The target is an ACT domain-containing protein from Geodermatophilaceae.

Target sequence, possibly a single domain of the protein: MSPLPLSPVKLHITAADLPCVQRVLTLLTGRAYSLTRFEAEEAGAGRWRLSIDTMADADGAELLEARLLRLPSVLTVDLDRSTALAGAG

Starting nanobody, numbered sequentially rather than by an antibody scheme: QVQLQESGGGLVQAGGSLRLSCVASGRSISNFLTVWFRQAPGKERKFVAAILRSRTVYAESVKGRFTISRDNAKNTVHLQMNSLKPEDTAVYYCHSKEVGYNPRYWGKGTQVTVSS

All structures and outcomes here come from computed predictions of the interface, and no affinity was measured.

## Trial 1: V99A

The starting nanobody was the first template, meaning the best design so far. V99A shortened its CDR3 residue Val99, which rested against target Ala58 and Glu62. The mutation was predicted to destabilize the complex and was dropped. The variant could not be placed reliably on the target, perhaps because alanine was too small to maintain valine's packing.

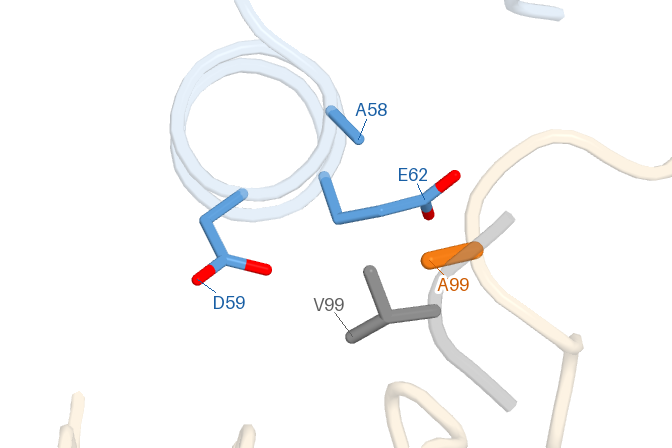
V99A beside target Ala58, Asp59 and Glu62, with the old side chain in gray, the new one in orange and target residues in blue. The close-ups each come from a single predicted structure, whose polar contacts are dashed; some don't hold up in repeat predictions, and the text doesn't count them.

## Trial 2: L52Y

L52Y put an aromatic ring in CDR2, where the binder's Leu52 lay against target Asp59 and Leu63. This variant came out behind in the prediction, so leucine stayed. No dependable binding arrangement emerged. Tyrosine is longer and more rigid than leucine, and it may not have fitted the same space against the target helix.

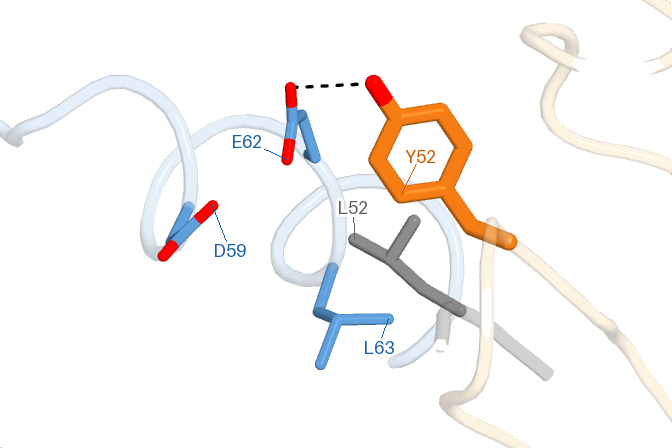
L52Y with target Asp59, Glu62 and Leu63.

## Trial 3: R55E

The binder's Arg55, also in CDR2, touched target Leu63, and R55E reversed its charge. The predicted effect was positive, and the variant became the template. Glu55 kept the Leu63 contact and formed a salt bridge with target Arg67, while binder Val57 gained contact with target Ala66. Placing a negative charge near Arg67 probably turned a repulsion into an attraction.

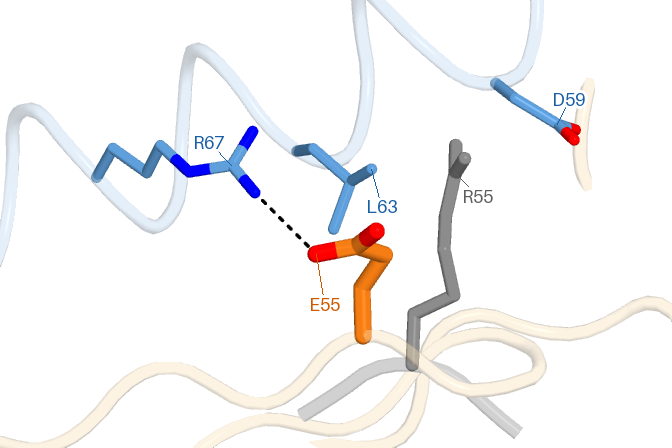
R55E with target Asp59, Leu63 and Arg67.

## Trial 4: G100M

G100M added a side chain to Gly100 in the binder's CDR3, whose backbone was hydrogen-bonded to that of target Leu85. The variant was expected to be a weaker binder than the template and was set aside. Met100 preserved the hydrogen bond and reached target Ala58, so the contacts did not explain the loss. The loop may have depended on glycine's backbone freedom.

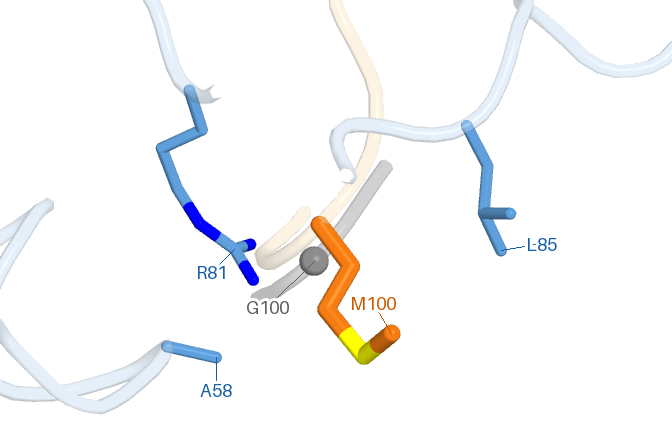
G100M near target Ala58, Arg81 and Leu85.

## Trial 5: R53V

In CDR2, the binder's Arg53 leaned on target Asp59 and formed a salt bridge with it. R53V substituted a short, nonpolar side chain. By the model, the variant was far less likely to bind, and arginine was retained. No credible pose was found, plausibly because valine had neither the charge nor the reach to pair with Asp59.

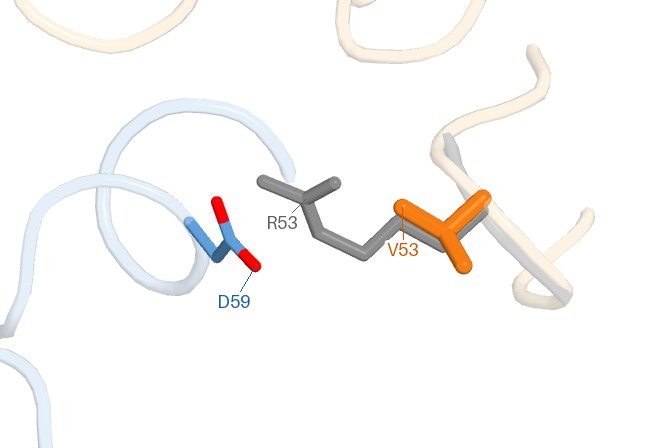
R53V laid onto the template's pose, beside target Asp59.

## Trial 6: G100E

G100E placed an acid at the binder's Gly100, the backbone partner of target Leu85. The predicted effect was negative, leaving the template unchanged. Glu100 held that hydrogen bond, touched target Ala58 and made a salt bridge with target Arg81. As with methionine, added contacts brought no benefit, suggesting that they did not repay the cost of replacing glycine.

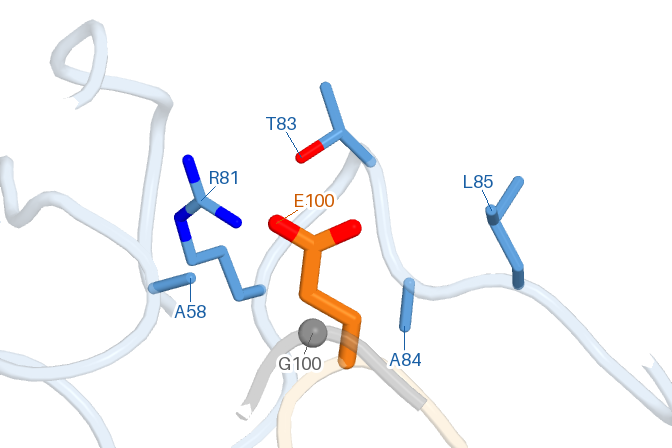
G100E among target Ala58, Arg81, Thr83, Ala84 and Leu85.

## Trial 7: V99T

In this template, the binder's Val99 contacted target Ala58, Asp59 and Glu62. V99T exchanged one of its methyl groups for a hydroxyl. The variant came out far behind in the prediction and was discarded. Thr99 touched the same residues, so lost contacts were not the explanation. A hydroxyl is costly to shield from water without a good hydrogen-bond partner, which may have been the problem here.

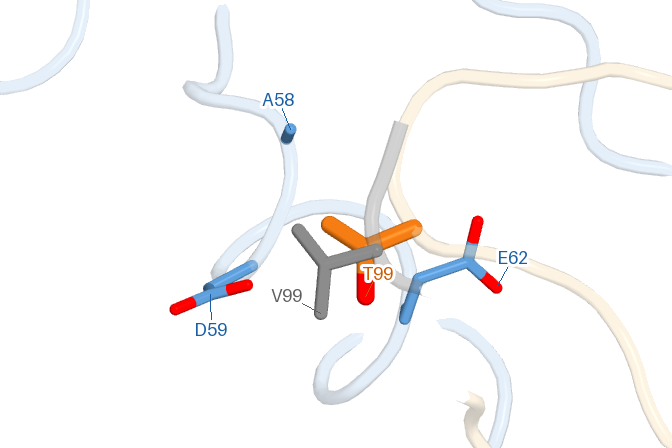
V99T against target Ala58, Asp59 and Glu62.

## Trial 8: V99I

V99I added a carbon to the binder's Val99, where it met target Ala58, Asp59 and Glu62. This was predicted to destabilize the complex greatly, so valine remained. The model gave no trustworthy placement for the variant. Together with the alanine and threonine results, this suggested a site sensitive to both size and polarity, where even a conservative substitution could be disruptive.

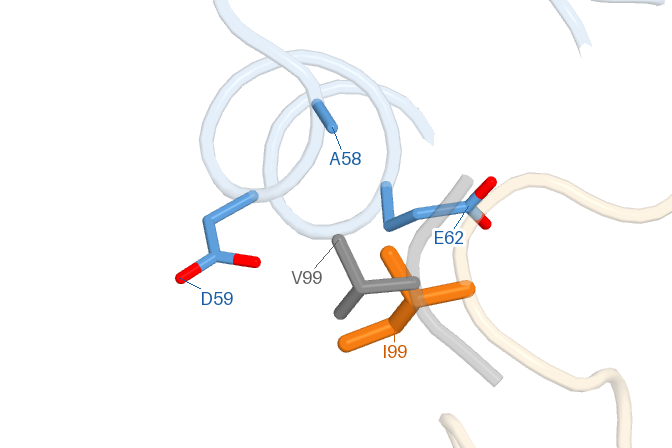
V99I with target Ala58, Asp59 and Glu62.

## Trial 9: Y58H

The binder's Tyr58, in CDR2, only grazed target Arg70. Y58H gave it a smaller, more polar ring. The variant was expected to be a much weaker binder and was not kept. His58 made a backbone hydrogen bond to Arg70, which offered no explanation for the decline. Tyrosine may have mattered more for the nanobody's own local structure than for direct contact.

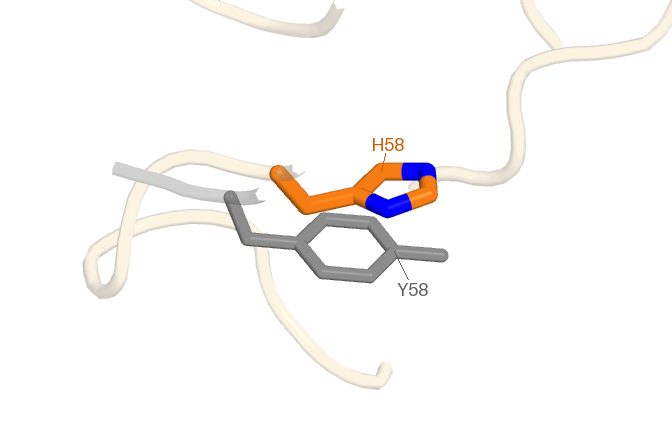
Y58H, with no target residue close enough to be drawn.

## Trial 10: R53S

R53S put a small polar residue in place of the binder's Arg53, which lay against target Asp59 and paired with its charge. The predicted effect was strongly negative, and the template stood. The model could not settle on a reliable complex. Since neither serine nor valine could stand in, the likely requirement was arginine's long, positively charged side chain.

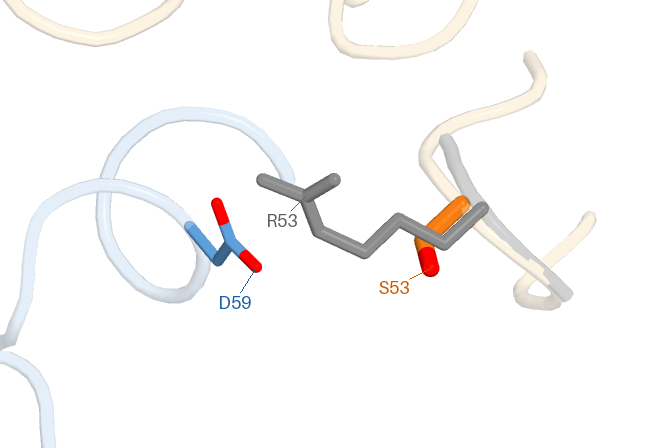
R53S superimposed on the template's pose, next to target Asp59.

## Trial 11: V99R

V99R introduced a long, basic side chain at the binder's Val99, which sat against target Ala58, Asp59 and Glu62. The model rated this variant much less likely to bind, and it was rejected. Its position on the target was uncertain. Nearby acids can make arginine look attractive, but charge complementarity helps only if the side chain fits, and this site seemed sized for valine.

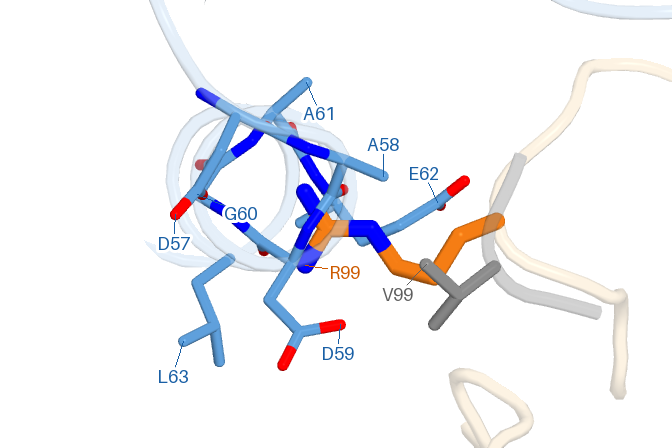
V99R laid onto the template's pose, with target Asp57 through Leu63.

## Trial 12: Y58E

Y58E replaced the binder's Tyr58, in marginal contact with target Arg70, with an acid. In the prediction it fell far behind the template, which kept its tyrosine. Glu58 also merely brushed Arg70 and formed no salt bridge. The contacts again left the loss unexplained, although both substitutions were consistent with a structural role for the tyrosine ring.

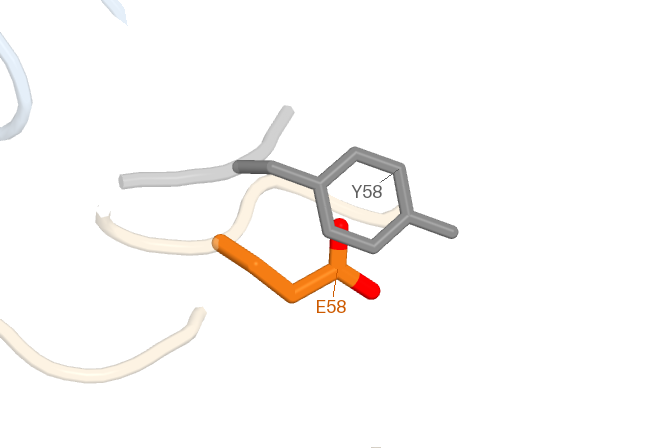
Y58E, with no target residue within drawing distance.

## Trial 13: R27L

R27L removed a positive charge from the binder's CDR1, where Arg27 had no consistent contact with the target. The mutation was predicted to destabilize the complex and was not carried forward. Leu27 had no consistent contact either, but the nanobody shifted on the target. The effect was presumably indirect, perhaps acting through loop shape or overall charge.

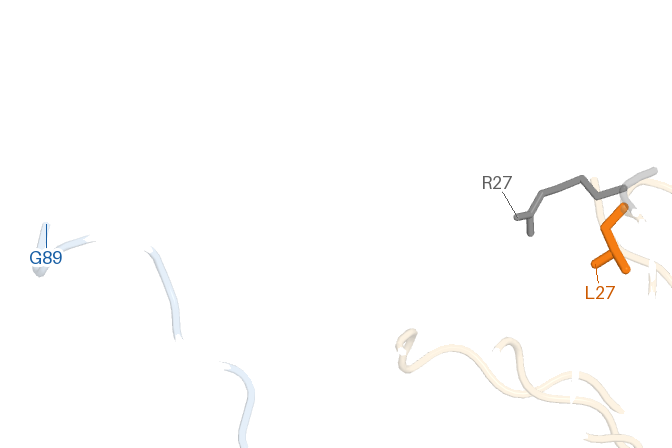
R27L with target Gly89.

## Trial 14: L33W

The binder's Leu33, in CDR1, rested on target Glu62. L33W installed the largest aromatic side chain there. A much weaker binder was expected, so the template did not change. No convincing bound arrangement was obtained. The bulky indole probably needed more room than was available between the nanobody and the target helix.

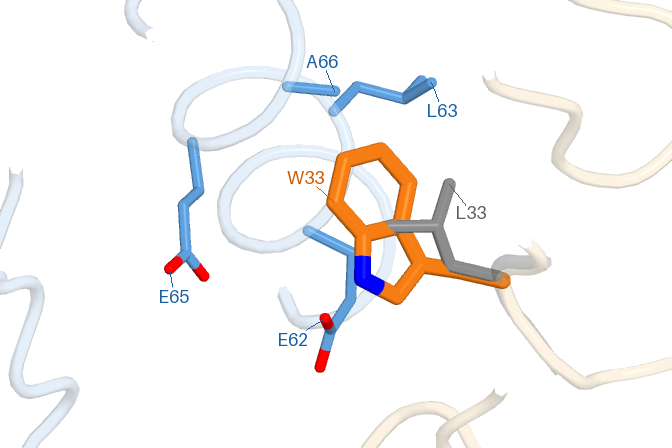
L33W placed on the template's pose, with target Glu62, Leu63, Glu65 and Ala66.

## Trial 15: L33V

L33V shortened the same binder residue, Leu33, at its contact with target Glu62. This variant came out ahead in the prediction and became the template, now carrying L33V/R55E. Val33 still lay against Glu62, with no new partner to account for the gain. Considered alongside tryptophan, the result suggested that a compact side chain let the helix sit more comfortably.

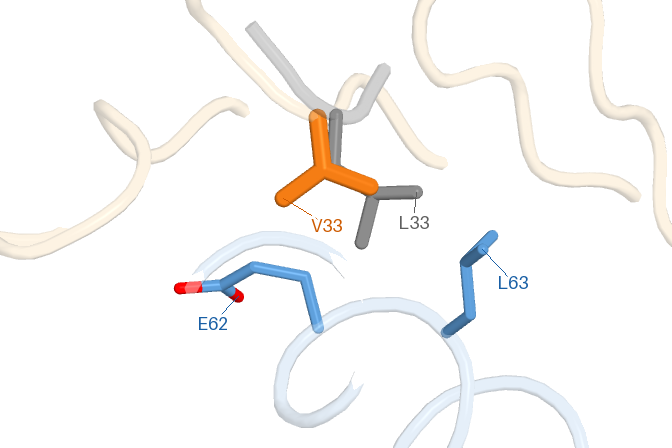
L33V beside target Glu62 and Leu63.

## Trial 16: E55W

E55W swapped the binder's Glu55, which touched target Leu63 and formed a salt bridge with target Arg67, for a large neutral ring. The predicted effect was sharply negative, and glutamate was kept. Trp55 contacted target Asp59 and Leu63, but the salt bridge was gone. Glutamate's advantage over both arginine and tryptophan pointed to the Arg67 pairing as this position's likely contribution.

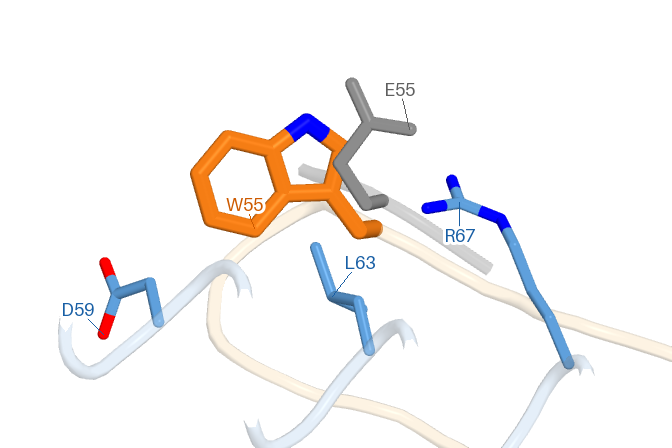
E55W with target Asp59, Leu63 and Arg67.

## Trial 17: G100S

In the current template, the binder's Gly100 made only glancing contact with target Glu62 and Thr83. G100S gave it a small polar side chain. By the model, binding became far less likely, so glycine stayed. Ser100 formed a backbone hydrogen bond to Glu62, which did not account for the result. That even serine was unfavorable suggested a need for a backbone conformation best reached by glycine.

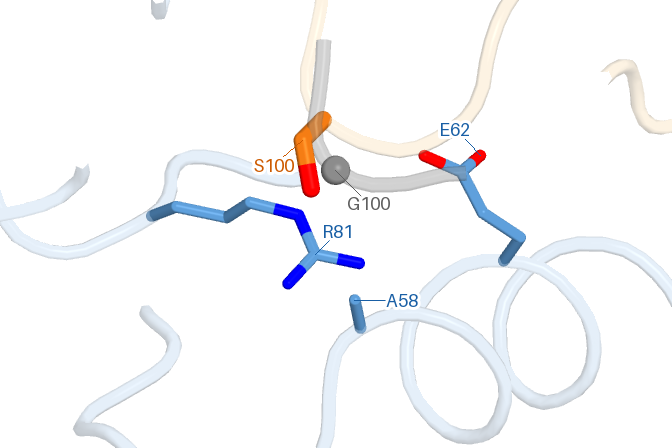
G100S near target Ala58, Glu62 and Arg81.

## Trial 18: G100W

G100W put a bulky ring on the binder's Gly100, which lightly touched target Glu62 and Thr83. It was predicted to destabilize the complex severely and was dropped. The variant had no well-defined pose. Crowding may have contributed, but with methionine, glutamate and serine also disfavored, the loss of glycine itself was the simplest shared explanation.

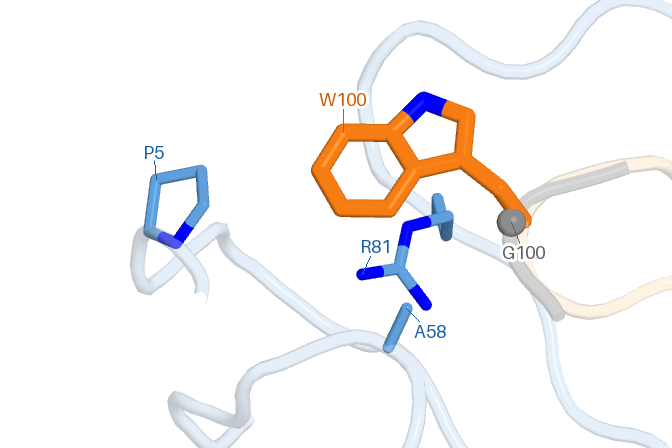
G100W with target Pro5, Ala58 and Arg81.

## Trial 19: V57I

The binder's Val57, in CDR2, lay against target Ala66, Arg67 and Arg70. V57I extended it by one carbon. The mutation was predicted to stabilize the complex and joined the template. Ile57 kept the arginine contacts and met target Leu63 in place of Ala66. The extra reach probably improved hydrophobic packing. The same substitution had been unfavorable at binder position 99, showing how much a mutation's effect depended on its surroundings.

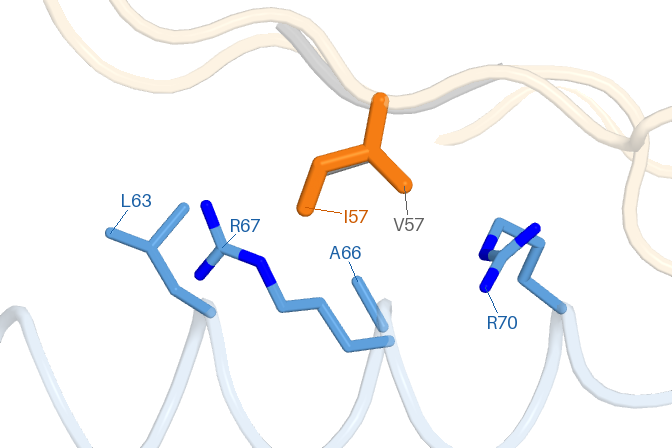
V57I among target Leu63, Ala66, Arg67 and Arg70.

## The final design and what the target wants

The best design overall carried L33V/R55E/V57I. It came out far ahead of the starting nanobody in the prediction, and its interface was modelled with confidence.

Final sequence: QVQLQESGGGLVQAGGSLRLSCVASGRSISNFVTVWFRQAPGKERKFVAAILRSETIYAESVKGRFTISRDNAKNTVHLQMNSLKPEDTAVYYCHSKEVGYNPRYWGKGTQVTVSS

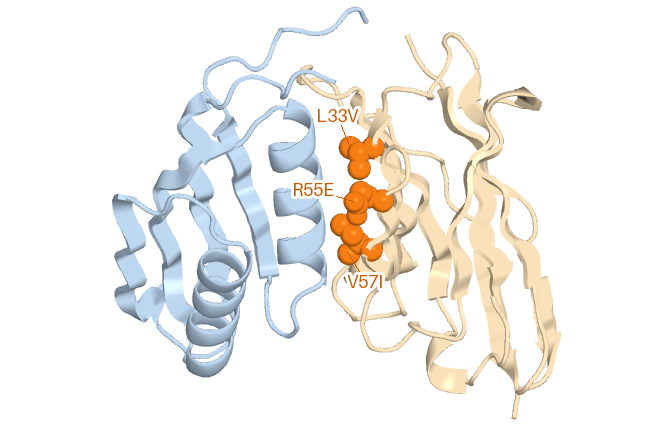
The whole final complex, with the target in pale blue, the binder in pale orange and the side chains changed by L33V/R55E/V57I as orange spheres.

The predictions favored a binder that matched the charges along the target helix from Ala58 to Arg70. The binder's Arg53, Lys97 and Arg104 paired with target Asp59, Glu62 and Glu65, respectively, while binder Glu55 paired with target Arg67. The trials supported a long basic side chain at position 53 and an acid at 55. The roles of Lys97 and Arg104 rested on modelled contacts alone.

For packing against this helix, the model preferred aliphatic binder residues of particular sizes: valine at 33 and 99, leucine at 52 and isoleucine at 57. In the framework, the untested Phe37 met target Leu69, and the untested Phe47 covered target Ala66, Leu69 and Arg70.

CDR3 also held the target's C-terminal loop in the final model. Binder Gly100 and Asn102 formed backbone hydrogen bonds with target Leu85, binder Tyr101 lay against target Leu85 and Gly87, and binder Pro103 met Gly87. Of these positions only 100 was varied, and glycine was favored over every replacement tried.

The predictions argued against bulky aromatics at binder positions 33, 52 and 55, against removing the charges at 53 and 55, and against changing the size or polarity of Val99. They also favored keeping the binder's Tyr58 and Arg27, even though these residues had little or no contact with the target.